# Designing a minibinder for a bacterial DUF5615 domain-containing protein

Target sequence: MRLFIDECLSPTFARQLAELGHDAIHPLHGGRRGQLDHTVKDACIAEDRVIVTENVGDFKALLGKEPIHPGLIALPQTGRVQGWALILAALAFLERQGRDPMDALVNHCLEFDETGKPRLHPLFAPD

Starting binder: MTREERIAQLRRDLAEVEQALEDFLRALRRVVRASRGEGLPELREVAEAANRFFGPRADDIRRRLAEAEQ

In silico complex, binder last:
Amino acid sequence: MRLFIDECLSPTFARQLAELGHDAIHPLHGGRRGQLDHTVKDACIAEDRVIVTENVGDFKALLGKEPIHPGLIALPQTGRVQGWALILAALAFLERQGRDPMDALVNHCLEFDETGKPRLHPLFAPD
Amino acid sequence: MTREERIAQLRRDLAEVEQALEDFLRALRRVVRASRGEGLPELREVAEAANRFFGPRADDIRRRLAEAEQ
């Protein structure tokens, strides 16, 4: 997958994802530190990157206004160890959908319920 | 047609509209990837047109489903 790991998440997630064969970047290692959320969103749409974030409300609002976007993986605010486990669970869930994980996330958001179960749902502009 | 048959037909119609939009947007995402974002403003216009065509149709079917299921 092609992934953007949000600034508030550990930069080691991008390295660990790269070791698994994904194209993942983090702002600290990609020279994008301190960018505004709308700049991040525009870049990720143009570069075809799924955003992985704990700042769910802001990115849902930004992406929901776009007619097409690569999608969002929304993590609950947890420690780094649990954060990594949730990323792996998200990837495994997407691979079980019987299609390219990037196709499964187009205009969608992947979240986790209170039991830690992944849930994929549409993310639309309201008009 | 029974109420149950009407509900089943509306659910099939909704699935067809939703699947058509999803297939279109997924193909368009692959074009964005292949072009490395070149022509993105034009591709956004195409995506908007698709959403404007399919969105109201899906919403109408959802409304009819809600009415039939009450």
């Amino acid at each position: 997958m092609r992934l953007f790991i949000d600034e508030c998440l550990s930069p080691t997630f991008a390295r660990q994802l790269a070791e698994l064969g994904h194209d993942a970047i983090h702002p600290l290692h990609g020279g994008r530190r301190g960018q505004l959320d709308h700049t991040v969103k525009d870049a990720c749409i143009a570069e075809d990157r799924v955003i992985v974030t704990e700042n769910v409300g802001d990115f849902k609002a930004l992406l929901g206004k776009e007619p097409i976007h690569p999608g969002l993986i929304a993590l609950p605010q947890t420690g780094r160890v649990q954060g990594w486990a949730l990323i792996l669970a998200a990837l495994a869930f997407l691979e079980r959908q019987g299609r390219d994980p990037m196709d499964a996330l187009v205009n969608h958001c992947l979240e986790f319920d209170e039991t830690g179960k992944p849930r994929l749902h549409p993310l639309f502009a309201p008009d | 047609m029974t109420r149950e048959e009407r509900i089943a037909q509306l659910r099939r119609d909704l699935a067809e509209v939703e699947q058509a939009l999803e297939d279109f947007l997924r193909a368009l995402r692959r074009v964005v990837r292949a072009s490395r974002g070149e022509g993105l403003p034009e591709l956004r216009e195409v995506a908007e047109a698709a959403n404007r065509f399919f969105g109201p149709r899906a919403d109408d079917i959802r409304r009819r489903l809600a009415e039939a299921e009450q």

All structures and outcomes here are computed predictions of the binding interface, not measurements.

## L25V/R29Y

Problem: How does L25V/R29Y, in the binder's first helix, compare with the starting reference?

Solution: Predicted binding is weaker. Y29 gains packing around target I68 and P70 but gives up arginine's salt bridges to target D48 and D103. V25 packs against target N107, which leucine only grazes. Neither mutation can be blamed individually.

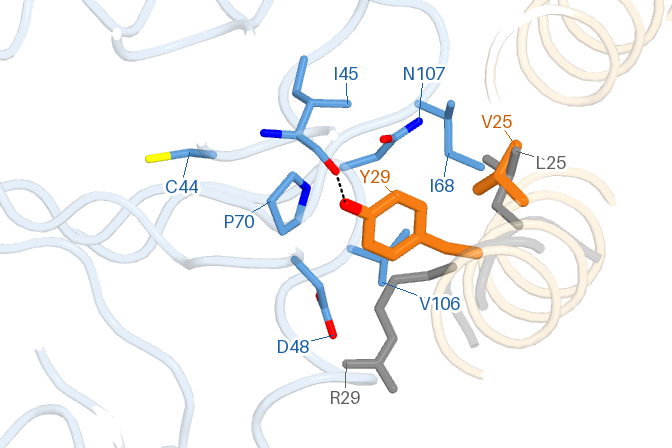
L25V/R29Y near target D48, I68, P70 and N107, with old side chains gray, new ones orange and target residues blue. Here and below, any dashes link polar atoms that lie close in one sampled model; a bond that most other predictions lack is treated as absent in the text.

## L28G

Problem: What does L28G do in the same helix?

Solution: The design ranks worse. L28 rests against target I68, and glycine has no side chain to offer. Binder L25 picks up contact with I68, apparently without compensating.

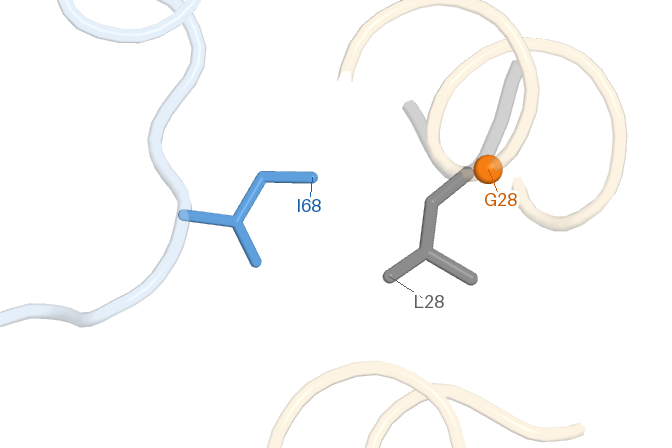
L28G beside target I68.

## E22N/L40S

Problem: How does E22N/L40S, with a mutation in each helix, fare?

Solution: It ranks far worse, and no reliable complex emerges. In the reference, E22 only brushes target H108, while L40 packs against target I45 and A46. Polar serine may suit that greasy patch poorly, though the two effects cannot be separated.

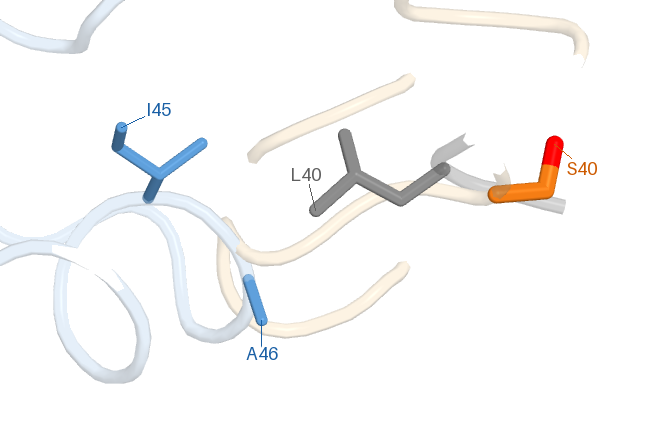
L40S overlaid on the reference pose, near target I45 and A46.

## D23E/N51V

Problem: What follows from D23E/N51V, in the first and second helices respectively?

Solution: The pair is predicted to be severely damaging. E23 gains a salt bridge to target R99, but valine cannot make N51's hydrogen bond to the backbone of target P67. Binder R29 also loses its salt bridge to target D103. These losses plausibly outweigh the gain.

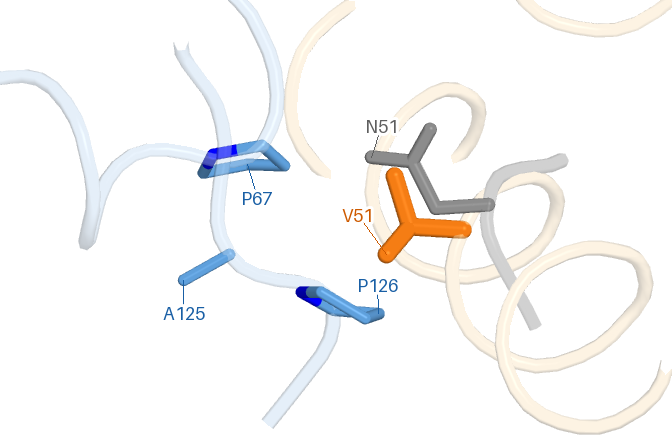
N51V near target P67, A125 and P126.

## R29W

Problem: What happens with R29W, in the first helix?

Solution: The design is predicted to bind more tightly and becomes the reference. Arginine's salt bridges to target D48 and D103 go, but tryptophan hydrogen-bonds to D48 and keeps the packing on target V106 while adding I45, I68 and P70. Its broad ring with an NH donor seems well matched to a hydrophobic patch bordered by an acid. Binder L21 and E22 also gain contact with target F124.

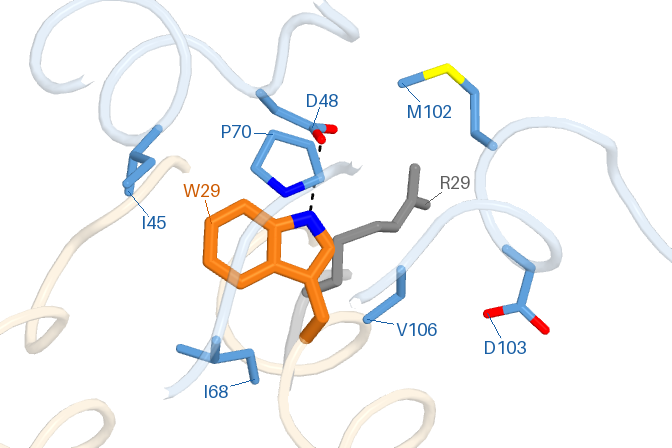
R29W among target I45, D48, I68, P70 and V106.

## L28K/L40V

Problem: With W29 in place, how does L28K/L40V compare?

Solution: Predicted binding is much weaker. Lysine loses L28's contact with target I68, and binder L21 and L25 lose target F124. Position 40 only skims target I45 and A46 with either residue, so suspicion falls on lysine, without proof.

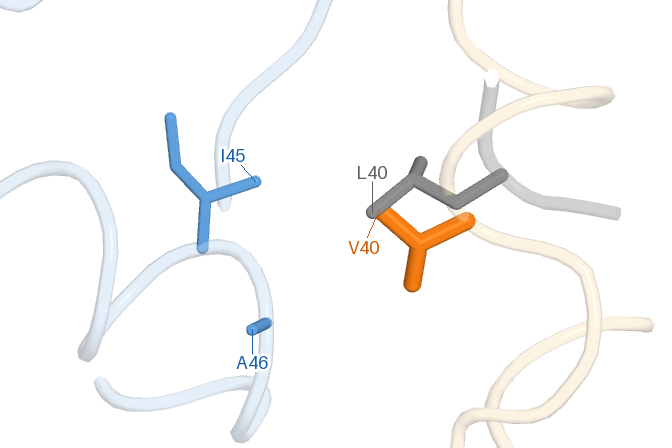
L40V near target I45 and A46.

## L25E

Problem: What is the effect of L25E, in the first helix?

Solution: It is predicted to be damaging. L25 lies against target I68, N107 and F124. Glutamate hydrogen-bonds to N107 but abandons both hydrophobic partners, and binder L21 and E22 lose F124 too. Nonpolar packing appears worth more here than the new bond.

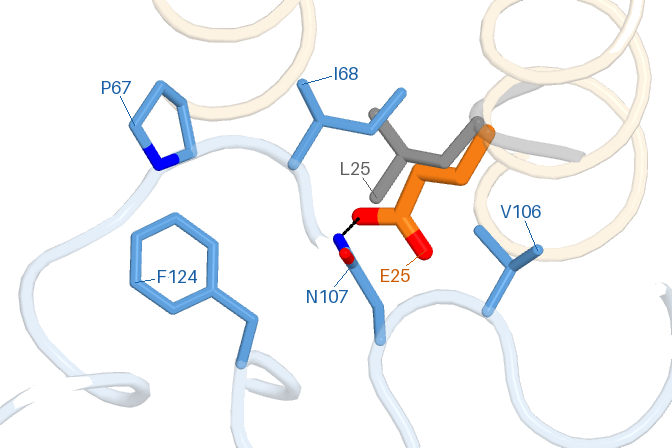
L25E near target I68, N107 and F124.

## R44K

Problem: How does R44K, in the second helix, rank?

Solution: It ranks about level with the reference, which keeps R44. Lysine preserves both the salt bridge to target E66 and the packing on target P67, suggesting that either long, positive side chain serves.

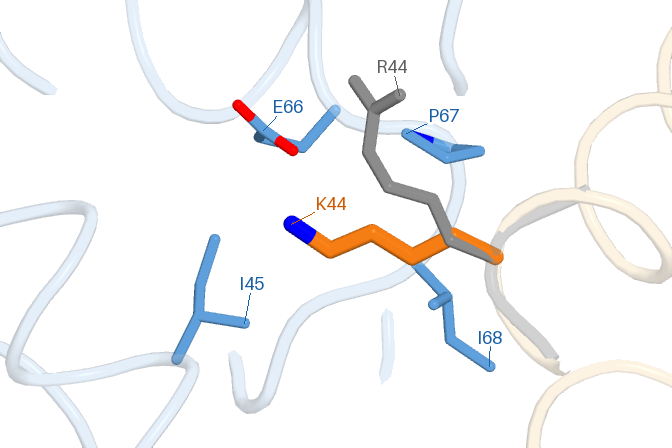
R44K beside target E66 and P67.

## R26W/R33H

Problem: What does R26W/R33H do along the first helix?

Solution: The design ranks far worse, with no trustworthy placement on the target. In the reference, R26 hydrogen-bonds to the backbone of target D103 and A104, and R33 forms a salt bridge with target D48. Neither replacement has arginine's reach and charge, so either could be responsible.

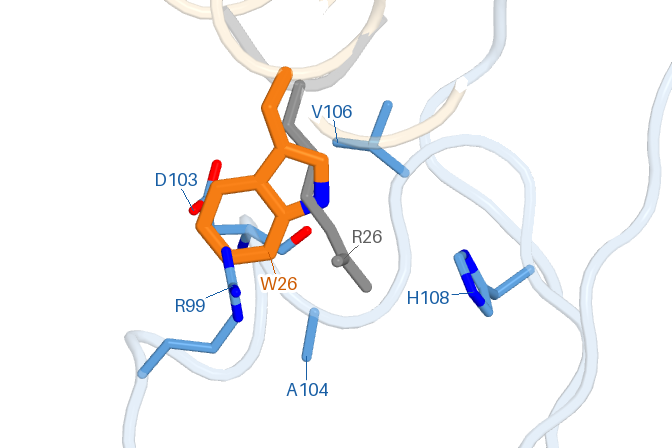
R26W superimposed on the reference pose, near target R99, D103, A104 and V106.

## L40A

Problem: What comes of L40A, in the second helix?

Solution: The design is predicted to bind more weakly. Leucine's glancing contact with target I45 and A46 disappears. So light a contact hardly explains the result; leucine may also support the binder's own fold.

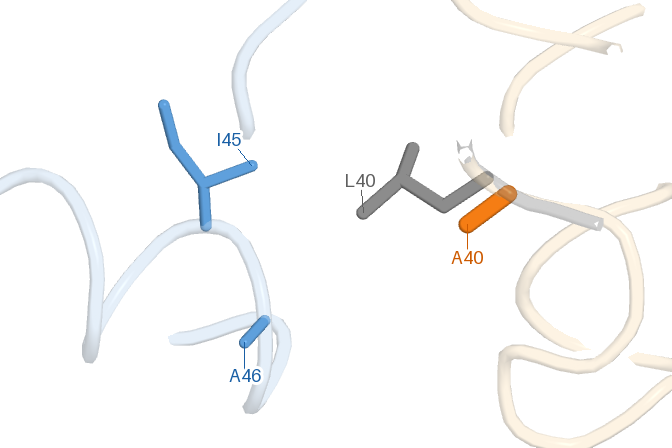
L40A near target I45 and A46.

## E48V

Problem: How does E48V fare, further along the second helix?

Solution: It is predicted to be tolerated, with essentially no change, and the reference keeps E48. Both side chains pack on target P67, so the charge seems dispensable.

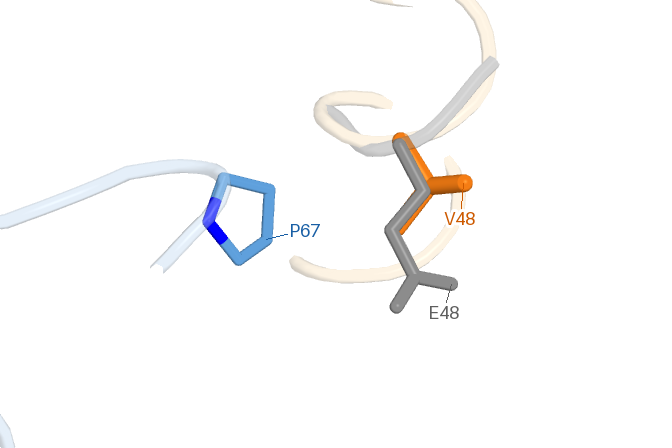
E48V beside target P67.

## R26Q

Problem: What does R26Q change in the first helix?

Solution: Predicted binding is weaker. Glutamine replaces an unfavorable charge pairing with target R99 by a hydrogen bond, and keeps the bond to the backbone of target D103. However, it loses target A104, while binder E22 and L25 lose target F124. Arginine's fuller grip apparently outweighs its repulsion.

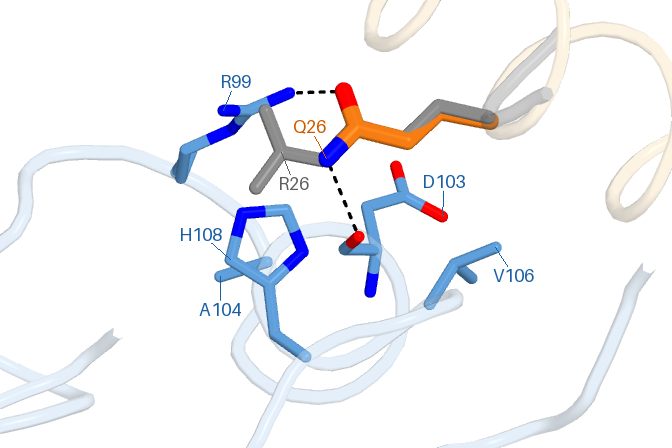
R26Q near target R99, D103, A104 and V106.

## R33P

Problem: What happens with R33P, late in the first helix?

Solution: It is predicted to be highly damaging, and the binder finds no dependable pose. Proline cannot make R33's salt bridge to target D48 and, lacking a backbone NH, may also distort the helix.

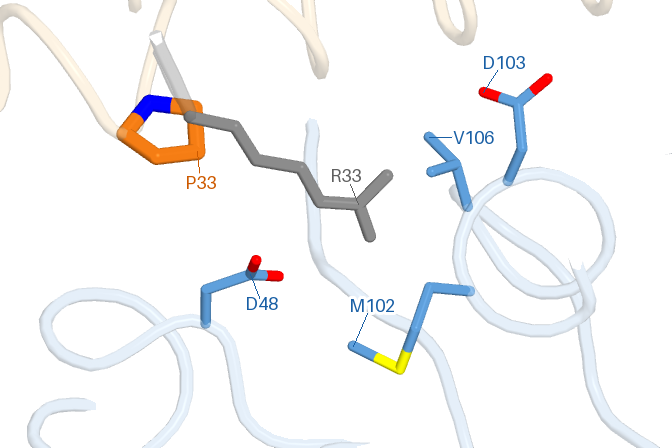
R33P overlaid on the reference pose, near target D48 and D103.

## L28R

Problem: How does L28R, in the first helix, compare?

Solution: Predicted binding is far weaker. Arginine makes no lasting contact with target I68, and binder E22 and L25 lose target F124. As with glycine and lysine, leucine's hydrophobic packing is missing, and the charge may further unsettle the helix's fit.

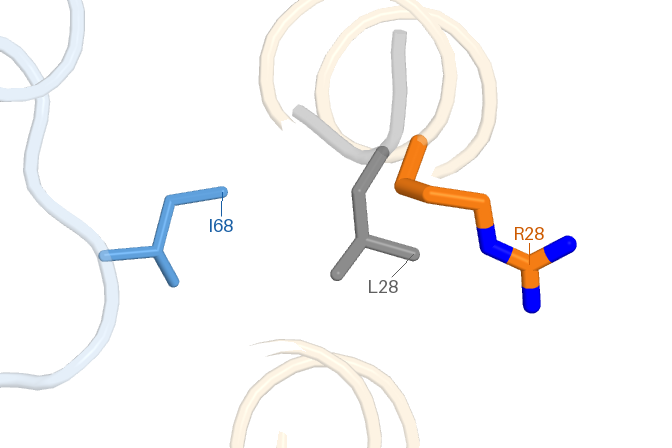
L28R beside target I68.

## R44Y

Problem: What is the result of R44Y, in the second helix?

Solution: The design ranks much worse. Tyrosine packs on target E66, P67 and I68, but offers E66 only a hydrogen bond in place of a salt bridge. Since lysine is tolerated, positive charge probably matters more than extra packing.

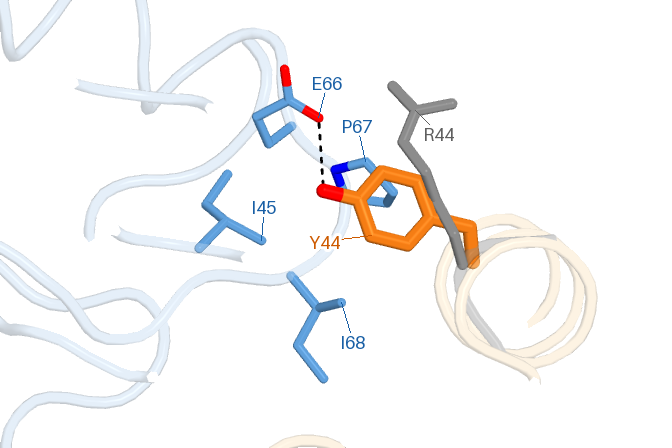
R44Y near target E66, P67 and I68.

## L25I/L28E

Problem: How does L25I/L28E fare, at positions one helical turn apart?

Solution: It ranks far worse and yields no convincing complex. Both leucines pack on target I68 in the reference. An acid at 28 likely suits that surface badly, though isoleucine's different branching could contribute.

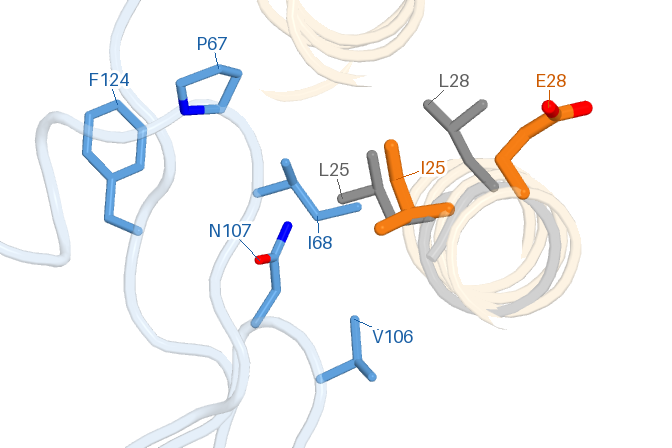
L25I/L28E laid onto the reference pose, near target I68, N107 and F124.

## E22T/N51H

Problem: What does E22T/N51H do across the two helices?

Solution: The pair is predicted to be advantageous and is carried into the reference. T22 keeps glutamate's contact with target H108 but loses target F124. H51 trades asparagine's hydrogen bond to the backbone of target P67 for one to that of A125, and packs on P67, F124 and A125. A ring that both packs and hydrogen-bonds is a plausible source of the gain, but neither mutation is tested alone.

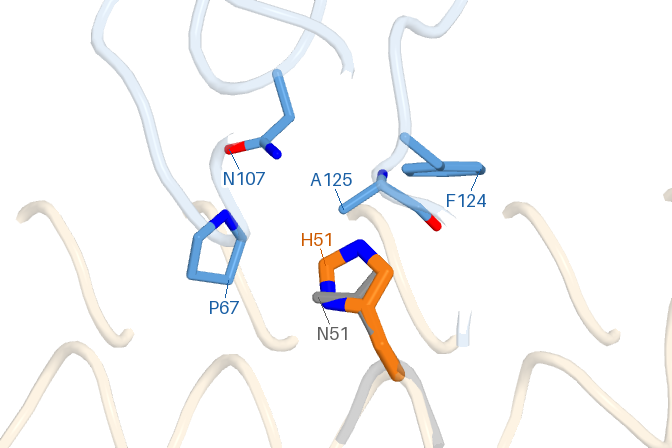
N51H among target P67, N107, F124 and A125.

## R33H/D59E

Problem: Against this reference, how does R33H/D59E rank?

Solution: The design is predicted to bind much more weakly. E59, in the second helix, escapes aspartate's repulsion with target D127, but the shorter, mostly neutral H33 scarcely reaches target D48. The lost salt bridge is the likelier cause, consistent with the other replacements of R33.

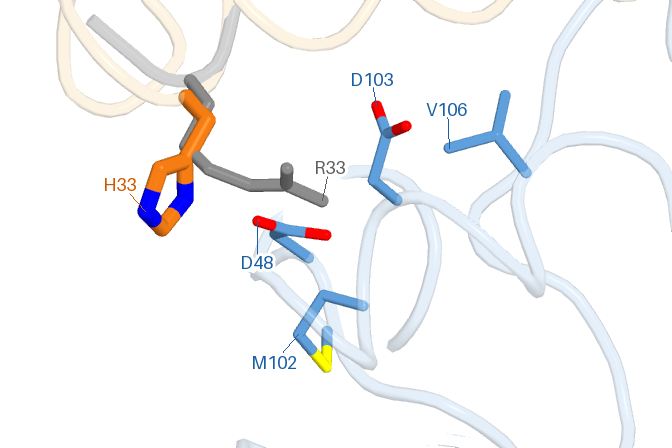
R33H near target D48 and D103.

## G39L

Problem: What does G39L do near the start of the second helix?

Solution: Predicted binding is stronger, and this design becomes the reference. Neither residue steadily touches the target, so contacts do not explain the gain. Leucine might stiffen the helix.

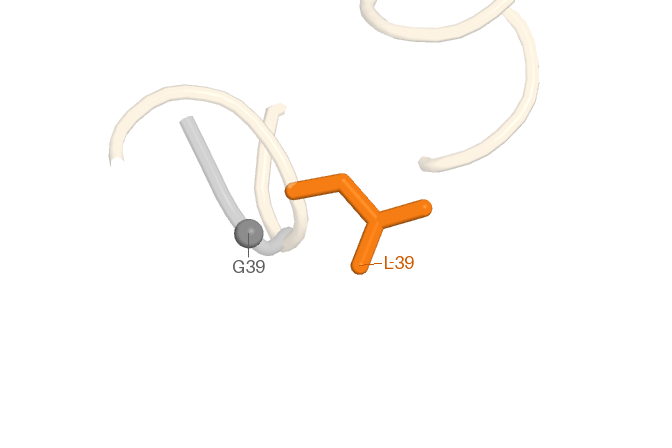
G39L, with no target residue close enough to be drawn.

## What the target wants from a binder

The best design carries E22T/R29W/G39L/N51H. It ranks far better than the start, and its interface is predicted with confidence.

Final binder: MTREERIAQLRRDLAEVEQALTDFLRALWRVVRASRGELLPELREVAEAAHRFFGPRADDIRRRLAEAEQ

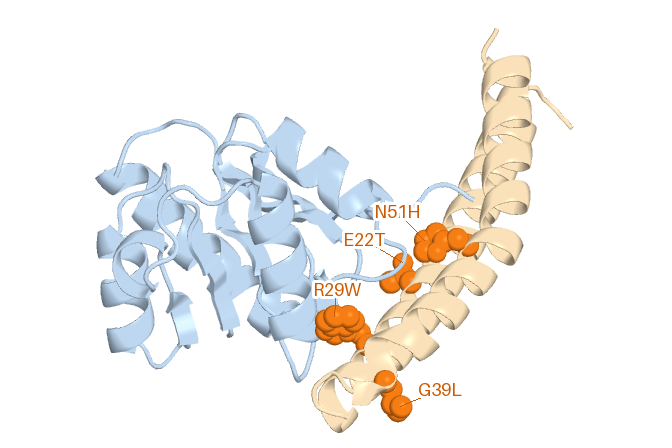
The final complex, with the target pale blue, the binder pale orange and side chains that differ from the start as orange spheres.

The predictions favor a hydrophobic center on the binder's first helix: L25 against target N107 and F124, L28 against target I68, and W29 spanning target I45, I68, P70 and V106 while hydrogen-bonding to D48.

Around it, they favor long, positive side chains: R26 for the backbone of target D103 and A104, R33 for target D48, and arginine or lysine at 44 for target E66. H51 against target F124 and A125 is favored in combination with T22. Leucine is preferred at 39 and 40 despite little or no target contact, while 48 accepts glutamate or valine.

The predictions argue against charges at 25 or 28, shrinking 28 or 40, proline at 33, and neutral replacements at 26, 33 or 44, even when these bring a new hydrogen bond.